A largely helical surface on which acidic side chains lie among arginines and hydrophobic residues poses a mixed chemical problem: a binder has to cover nonpolar groups while compensating any charges it removes from water. Here that surface belongs to a carrier domain-containing protein from Actinomycetes, and the binder is a nanobody (VHH). Nothing below rests on measurement; every structure and every effect on binding is predicted.

Target sequence: MTSSVHSQDVREFVLSTLATEMNVPIDRDSLTDDSPIGTSGIDLESLSLVELTLRLERQFEVKIPDSDIEAIGAMTLGQLVDDIVRRRAAA

Starting nanobody: EVQLVESGGGVVQPGGSLRLSCAASGFTVSSSILYWYRQAAGIERELIASIFKSGATIYVDSVKGRFTISRDNSENTMYLQMNSLRAEDTGLYYCAAITDDDDSNQFYKYWGQGTLVTVSS

The predicted pose of the binder on its target:
């Protein structure tokens, strides 16, 4: 059986990492795939965004060059999840 | 109430095999994200393998093809089968779990105590 990673797996990792490792307040009922990563949503500041991307690289064995971090900060939760799934499939 | 207990560590020669167990109580392994970490002396604890609620598995490159994570829902236990062991695999191996509580919408992370694996010639 293959170990393909699904969008739900990535979403649950992102939310739980923010909550348990990075002390970011997360209310699962209020967040949707349209919730921004930045202002008006999860509201990650630059250093937290860097930490999250490093954790995503390690967990999913994907590459997120420094040049992509600003674009990732402008994503919604759903867009970030899809981006990681895409990077994992290309790896 | 929640408990993760690792077992199966020991001393083994290079090329050998070990099977680690992580017995869980207070939550169900099938409804959790489960992890194996290892920590060599003087090094930060590193994630080496994951199994998601879906059953999907991910490994870091250094163990891929040699280690296999699995779970047995009827025994409420996660396993790590370690083959072709190398000296650099020596370290303290921890299991961890992330659970969520539908009533509180909170995530909780739990750690085991660790089991020591020594690979020496």
């Amino acid at each position: 059986m293959t170990s393909s990673v699904h969008s739900q797996d990535v979403r649950e990792f992102v939310l739980s990492t923010l909550a348990t490792e990075m002390n970011v307040p997360i209310d699962r009922d209020s967040l949707t795939d349209d919730s921004p990563i930045g202002t008006s949503g999860i509201d990650l500041e630059s250093l937290s965004l860097v930490e999250l991307t490093l954790r995503l690289e390690r967990q999913f064995e994907v590459k997120i060059p420094d040049s992509d971090i600003e674009a990732i900060g402008a994503m919604t939760l759903g867009q970030l999840v899809d981006d990681i799934v895409r990077r994992r499939a290309a790896a | 109430e929640v408990q993760l207990v690792e077992s199966g560590g020991g001393v083994v020669q290079p090329g050998g095999s070990l099977r680690l167990s992580c017995a869980a109580s207070g939550f169900t392994v099938s409804s959790s994200i489960l992890y194996w970490y290892r920590q060599a002396a003087g090094i930060e604890r590193e994630l080496i393998a994951s199994i998601f609620k879906s059953g999907a598995t991910i490994y870091v490159d250094s163990v891929k093809g040699r280690f296999t994570i699995s779970r047995d829902n009827s025994e409420n236990t996660m396993y790590l089968q370690m083959n072709s062991l190398r000296a650099e695999d020596t370290g303290l191996y921890y299991c961890a779990a992330i659970t969520d509580d539908d009533d509180s919408n909170q995530f909780y992370k739990y750690w085991g105590q660790g089991t020591l694996v020594t690979v020496s010639s």

Residues are numbered sequentially along each chain, not by an antibody scheme. Each variant is made from the current lead, initially the starting nanobody, and its swaps are carried forward only if it becomes the lead.

## Variant 1

Once I33L and D102T are made, the binder is predicted to grip the target more loosely than the starting design does. The swaps reshape a hydrophobic side chain in CDR1 and remove a charge from CDR3. Neither design is placed reliably on the target, so contacts cannot explain the difference.

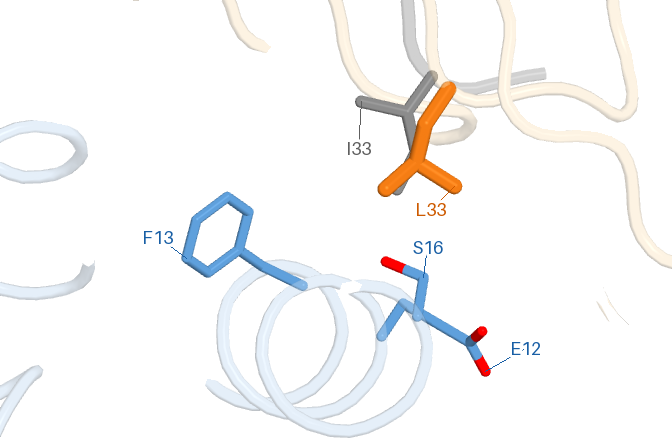
I33L, with the old side chain in gray, the new one in orange, and target Glu12, Phe13 and Ser16 in blue. These views use one predicted model apiece and draw its polar contacts as dashes; the description keeps to bonds found in a majority of the models.

## Variant 2

For N105G with K109D, predicted affinity is compromised. CDR3 gains a flexible glycine and has one charge reversed, but the binding geometry is uncertain both before and after.

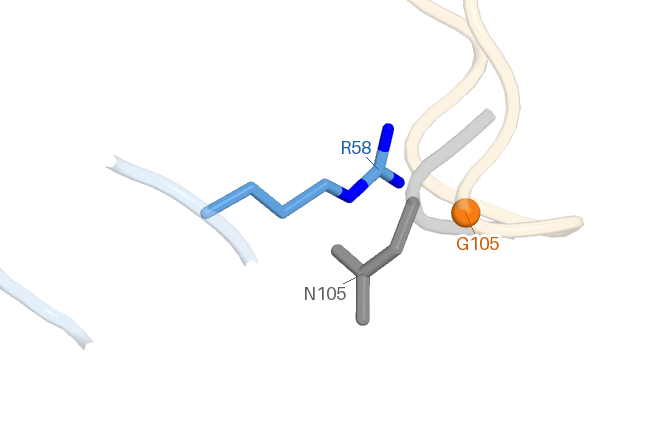
N105G and target Arg58, with the old binder superimposed on the new pose.

## Variant 3

Combining I98L and N105Y weakens modelled binding. These CDR3 swaps move an aliphatic branch and replace an amide with an aromatic ring. There is again no dependable interface to interpret.

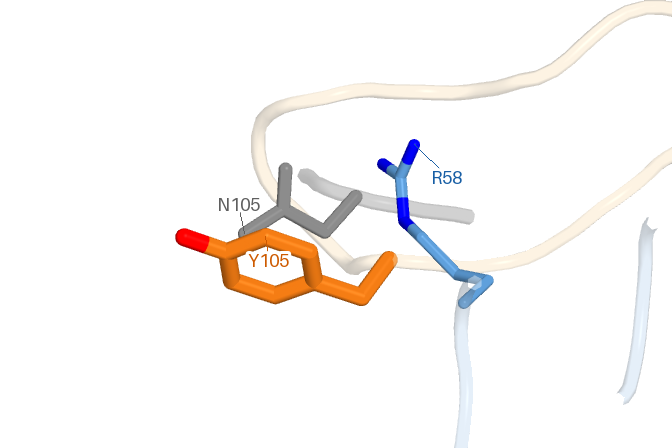
N105Y and target Arg58, with the old binder superimposed on the new pose.

## Variant 4

The binder with T57N and K109N is a weaker predicted hit than the current lead. Asparagine replaces a branched hydroxyl side chain in CDR2 and a cation in CDR3, and the binding mode stays unresolved.

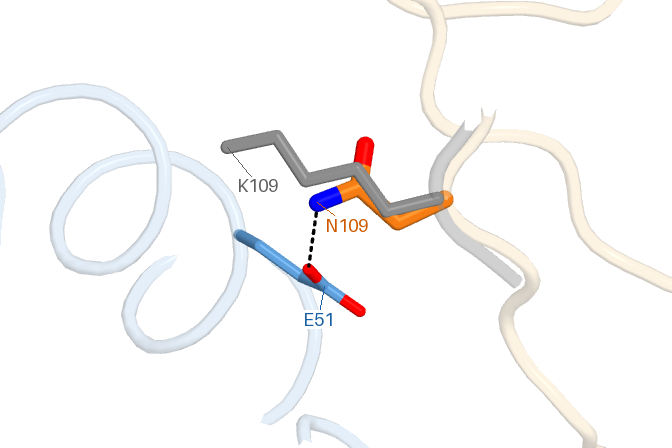
K109N and target Glu51, with the old binder superimposed on the new pose.

## Variant 5

With T57Q and F107Y, computed affinity increases greatly, and this variant becomes the lead. A defined interface now appears. In CDR3, Tyr107 lies against target Leu15, Ser16, Ala19 and Arg28, a patch suited to a broad ring, while Gln57 in CDR2 only grazes target Thr2 and Ser3. The gain cannot be assigned to either swap alone.

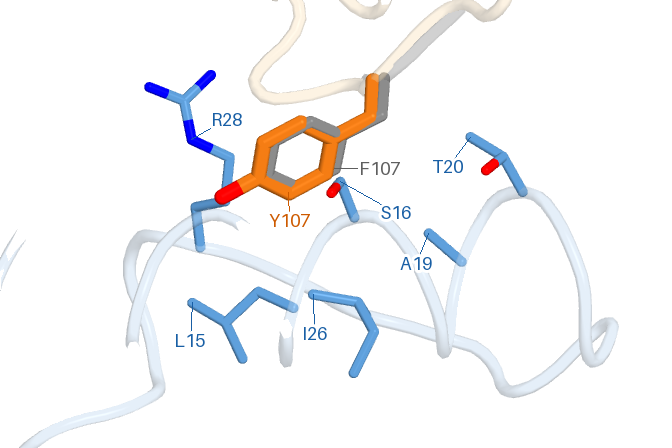
F107Y among target Leu15, Ser16, Ala19 and Arg28.

## Variant 6

Against the target, D100Y and Y107F make for a better predicted binder, which takes the lead. Tyr100 in CDR3 still rests against target Arg28 but gives up the salt bridge that Asp100 made. Phe107 keeps the tyrosine's partners and adds target Glu12 and Ile26, while binder Lys53 comes near the like-charged Arg28. Aromatic contact with the arginine may be worth more than an exposed ion pair. Evidently a defined interface does not require the hydroxyl at 107.

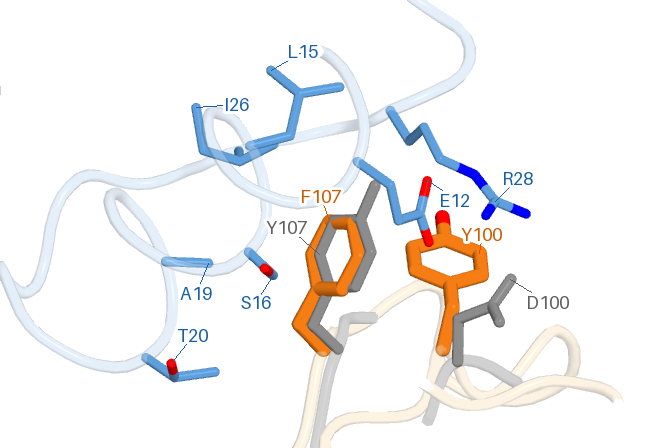
Y107F and D100Y with target Glu12, Leu15, Ala19, Ile26 and Arg28.

## Variant 7

Once Y59S and Y100D are made, the binder is expected to hold the target far more loosely than the current lead does. Asp100 regains its salt bridge to target Arg28, and binder Lys53 is no longer near that charge, yet Phe107 loses target Glu12. In CDR2, Ser59 keeps a faint contact with target Glu61 but not Thr2. The apparently better charge pairing may fail to repay the loss of the aromatic rings.

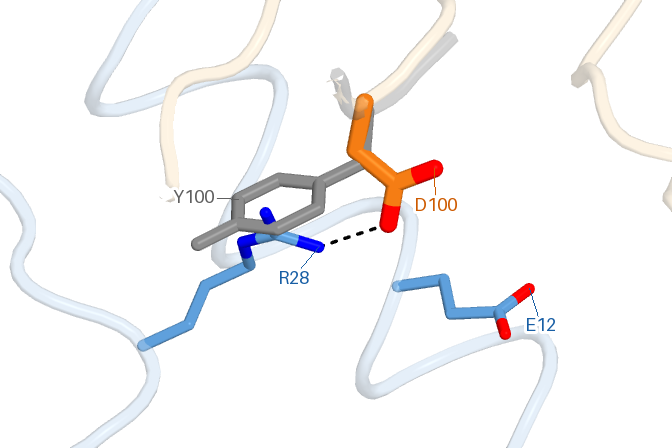
Y100D beside target Glu12 and Arg28.

## Variant 8

For A56T with F107T, predicted affinity is severely compromised, and the binder has no reliable placement. In the lead, Phe107 spreads across the target helix from Glu12 to Ala19 and reaches Ile26 and Arg28, while Ala56 in CDR2 skims target Ser3, Ser4, Val5 and Asp9. Threonine is probably too small to replace the ring, though branching at 56 may also cost.

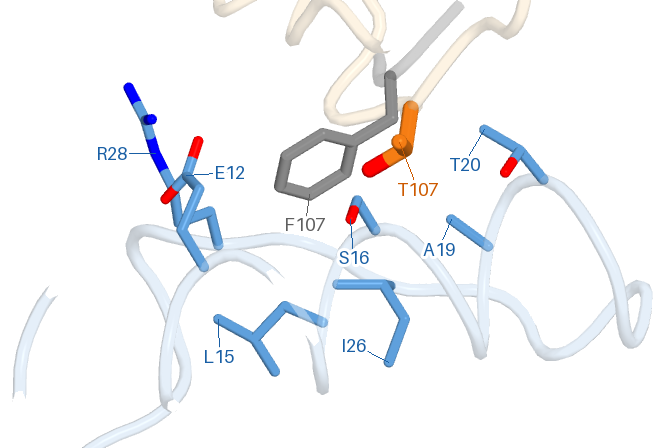
F107T overlaid on the lead's pose, with target Leu15, Ser16, Ala19 and Ile26.

## Variant 9

Together, F107A and K109H greatly weaken modelled binding and leave the complex ill-defined. Alanine removes the ring that covers the target helix. Lys109 had lain against target Thr20 and formed a salt bridge with Glu21, which a shorter, mostly neutral histidine is unlikely to maintain.

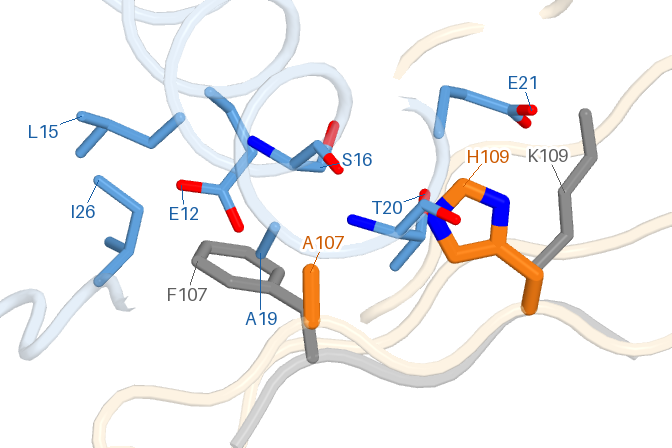
F107A and K109H overlaid on the lead's pose, with target Leu15, Ala19, Thr20 and Glu21.

## Variant 10

The binder with Y100P and Y108V is a much weaker predicted hit than the current lead, and its orientation is uncertain. Tyr100 had leaned on target Arg28, whereas Tyr108 only brushed target Thr20. Proline removes the ring and constrains the backbone, so both lost contact and a reshaped CDR3 are plausible causes.

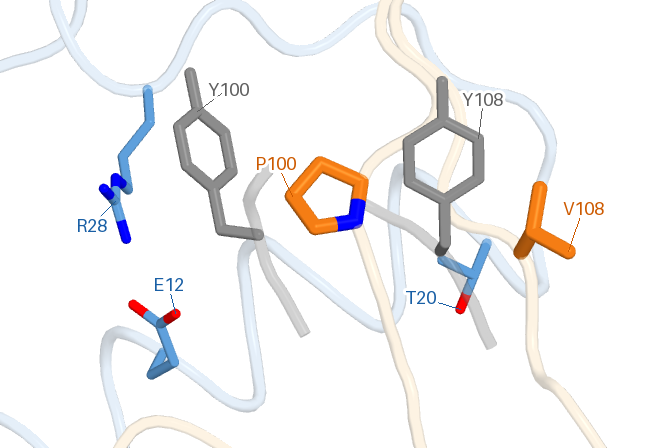
Y100P and Y108V overlaid on the lead's pose, with target Glu12, Thr20 and Arg28.

## Variant 11

With Y100V and F107L, computed affinity falls far below that of the current lead, and no trustworthy interface remains. Both original rings contact target Arg28, and both replacements are aliphatic. This suggests that hydrophobicity is insufficient and that at least one of these positions needs a large, flat side chain.

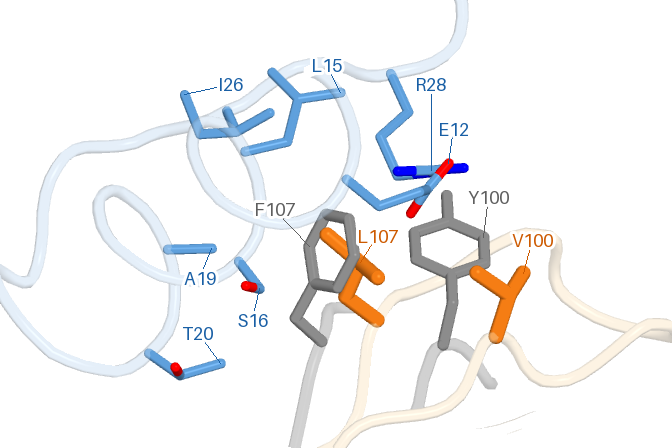
F107L and Y100V with target Leu15, Ala19, Ile26 and Arg28.

## Variant 12

Against the target, I58D and K109L make for a far worse predicted binder, without a settled binding mode. Ile58 in CDR2 had nestled against target Val5 and Phe60, a nonpolar setting that should disfavor a carboxylate. Conversely, leucine at 109 cannot reproduce the lysine's salt bridge to target Glu21. Either mismatch could account for the loss.

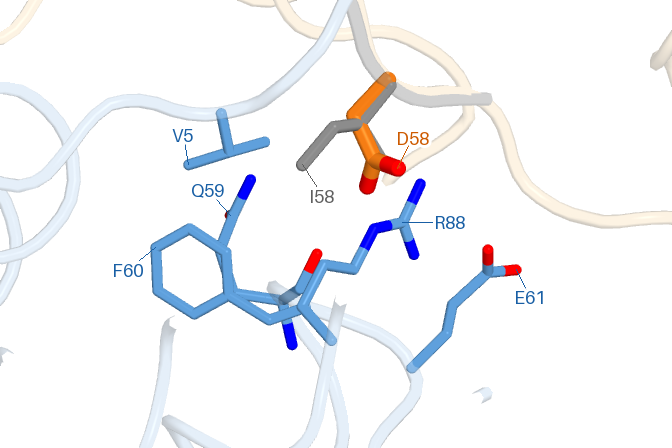
I58D overlaid on the lead's pose, with target Val5, Phe60, Glu61 and Arg88.

## Variant 13

Once S50Q and G55D are made, the modelled grip is much looser than that of the current lead, and the docking becomes unreliable. In the lead's CDR2, Ser50 hydrogen-bonds to target Gln59 and Gly55 lightly touches target Ser3. Glutamine may be too long for that bond, and aspartate may strain a turn that suits glycine.

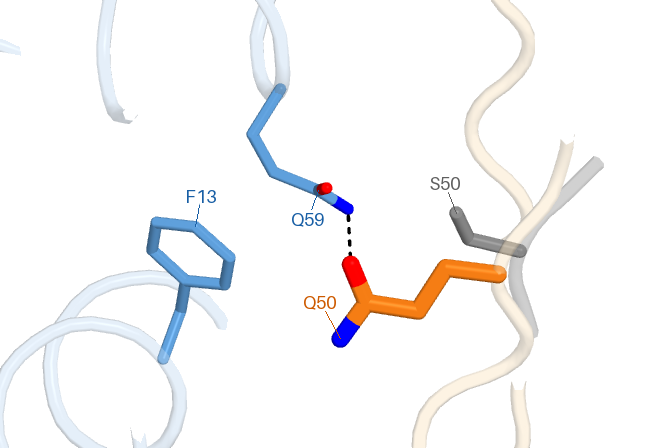
S50Q near target Phe13 and Gln59.

## Variant 14

For A56H with Y59H, predicted affinity is heavily compromised, and the binder's position is left in doubt. Both original residues make only marginal contacts, Ala56 with target Ser3 to Val5 and Asp9, and Tyr59 with target Thr2 and Glu61. These do not explain so large a loss, although histidine may be too bulky at 56.

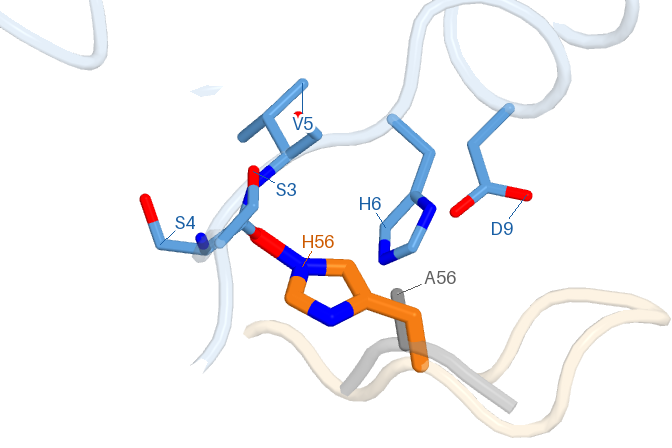
A56H beside target Ser3, Ser4, Val5, His6 and Asp9.

## Variant 15

Combining K53P and I98V strengthens modelled binding, giving a new lead. Lys53 in CDR2 had formed a salt bridge with target Glu12 while sitting near the positive Arg28; Pro53 makes no persistent target contact. Val98 only just reaches target Ser16, against which isoleucine had rested. Since direct contact decreases, the benefit may come from relieved repulsion or a stiffer CDR2, but neither swap is tested alone.

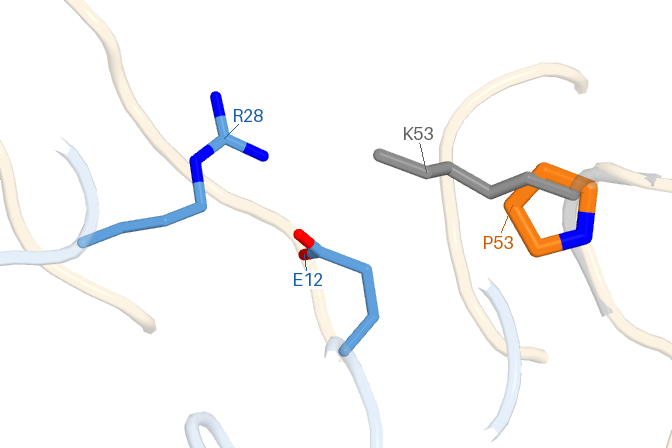
K53P near target Glu12 and Arg28.

## Variant 16

The binder with Y35H and A56N is a weaker predicted hit than the current lead. In CDR1, His35 retains the tyrosine's glancing contact with target Gln59 but not Phe13. Asn56 trades alanine's light contacts for a hydrogen bond to the backbone of target Ser4, and binder Ile58 loses target Val5. The new bond apparently does not offset the other changes.

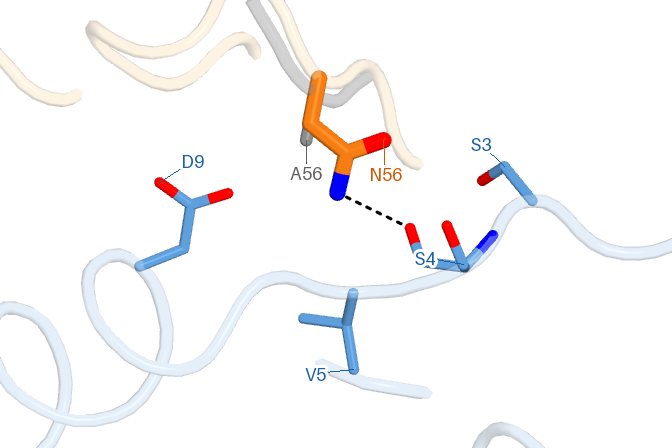
A56N beside target Ser3, Ser4, Val5 and Asp9.

## Variant 17

With S54R and F107Y, computed affinity rises above that of the current lead, and both swaps are kept. Ser54 in CDR2 had hydrogen-bonded to target Asp9. Arg54 engages that residue through a salt bridge and a backbone hydrogen bond, and lies along target His6, Gln8 and Asp9. Tyr107 gives up target Ile26 but keeps the ring's other partners, and now contacts and hydrogen-bonds to target Glu12. Both swaps thus offer partners to acids on the helix, a plausible source of the gain. Binder Ile58 again loses target Val5, so that contact seems dispensable.

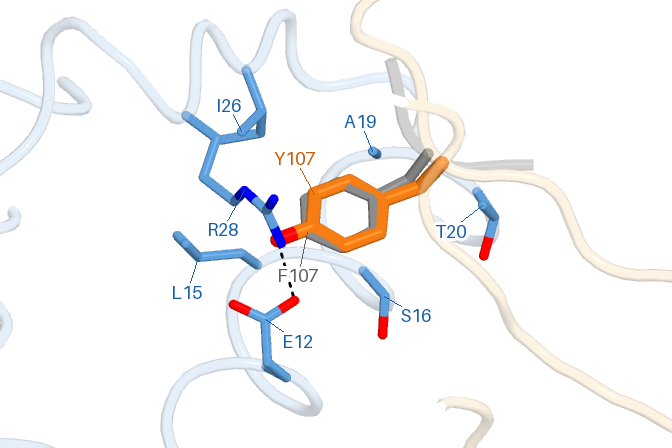
F107Y among target Glu12, Leu15, Ser16, Ala19, Ile26 and Arg28.

## Variant 18

Against the target, F52W and Y108D make for a much poorer predicted binder that cannot be positioned with confidence. Phe52 in CDR2 had fitted against target Asp9, Gln59 and Phe60, where an indole may lack room. Tyr108 had scarcely met target Thr20, but aspartate there adds negative charge to an already acidic CDR3 facing an acidic target.

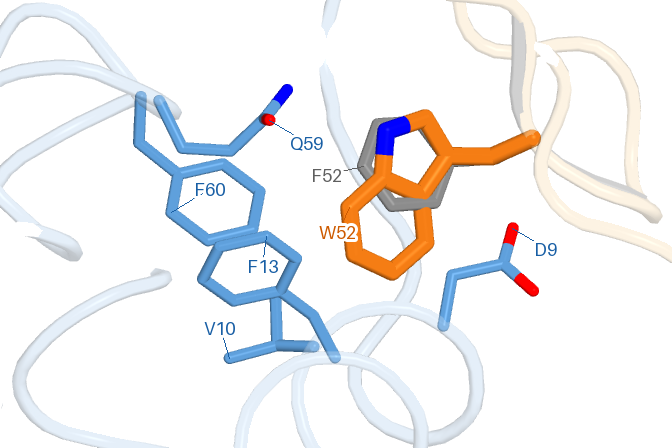
F52W overlaid on the lead's pose, with target Asp9, Phe13, Gln59 and Phe60.

## Variant 19

Once S50N and Y100D are made, the binder is predicted to grip far more loosely than the current lead does. Asn50 preserves the hydrogen bond to target Gln59, and Asp100 stays against target Arg28, adding a salt bridge. Elsewhere, binder Phe52 shifts from target Gln59 to Phe13, Ile58 loses target Arg88, and Asn105 gains contact and a hydrogen bond with target Asp29. These exchanges do not clearly explain the size of the loss, but as in variant 7, replacing Tyr100 with aspartate accompanies a steep decline.

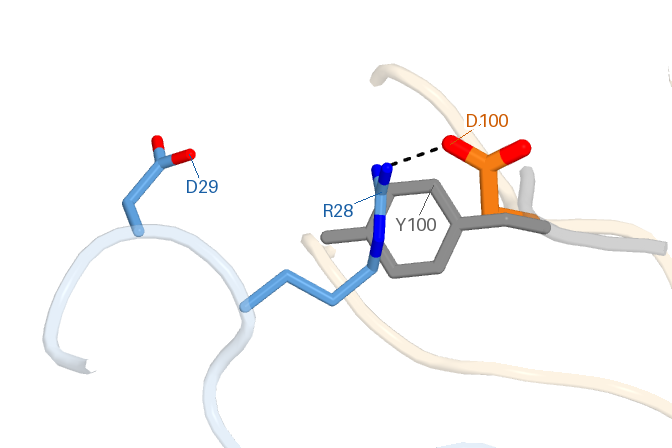
Y100D beside target Arg28 and Asp29.

## The resulting design

Variant 17 is the best overall and is predicted to bind far better than the starting nanobody, from which it differs by K53P, S54R, T57Q, I98V, D100Y and F107Y.

Final sequence: EVQLVESGGGVVQPGGSLRLSCAASGFTVSSSILYWYRQAAGIERELIASIFPRGAQIYVDSVKGRFTISRDNSENTMYLQMNSLRAEDTGLYYCAAVTYDDDSNQYYKYWGQGTLVTVSS

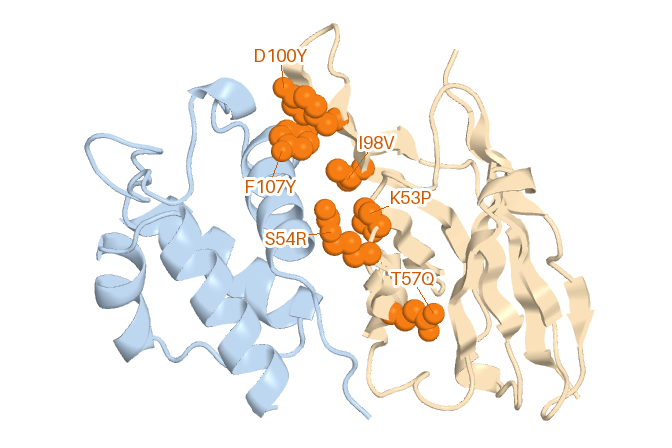
The final complex, with the target in pale blue, the binder in pale orange, and side chains that differ from the start as orange spheres.

## What the predictions favor

The modelled interface rests mainly on CDR2 and CDR3, though with swaps made in pairs, preferences at single positions remain inferences. In CDR3, the predictions favor tyrosine or phenylalanine at 107 over target Leu15, Ser16 and Ala19, tyrosine at 100 against target Arg28, and lysine at 109 paired with target Glu21. Binder Asp102 supplies a salt bridge to Arg28, and Asn105 hydrogen-bonds to target Asp27. From CDR1, Ile33 covers target Glu12 and Phe13.

In CDR2, they favor the hydrophobic Phe52 and Ile58 around target Phe60, arginine at 54 for target Asp9, and a small serine at 50 for target Gln59. Proline suits 53, and the compact Gly55 and Ala56 suit the approach to the target's N-terminal loop, where Gln57 makes a backbone hydrogen bond to target Ser3. Framework Lys64 pairs with target Glu61, although binder Asp61 leaves a like charge nearby.

The predictions disfavor nonaromatic residues at 100 and 107, replacement of Tyr108 or Lys109, a carboxylate at 58, and added bulk at 50, 52, 55 or 56. On this target, new salt bridges and hydrogen bonds appear to help when the aromatic contacts are preserved, and to be a poor exchange for them.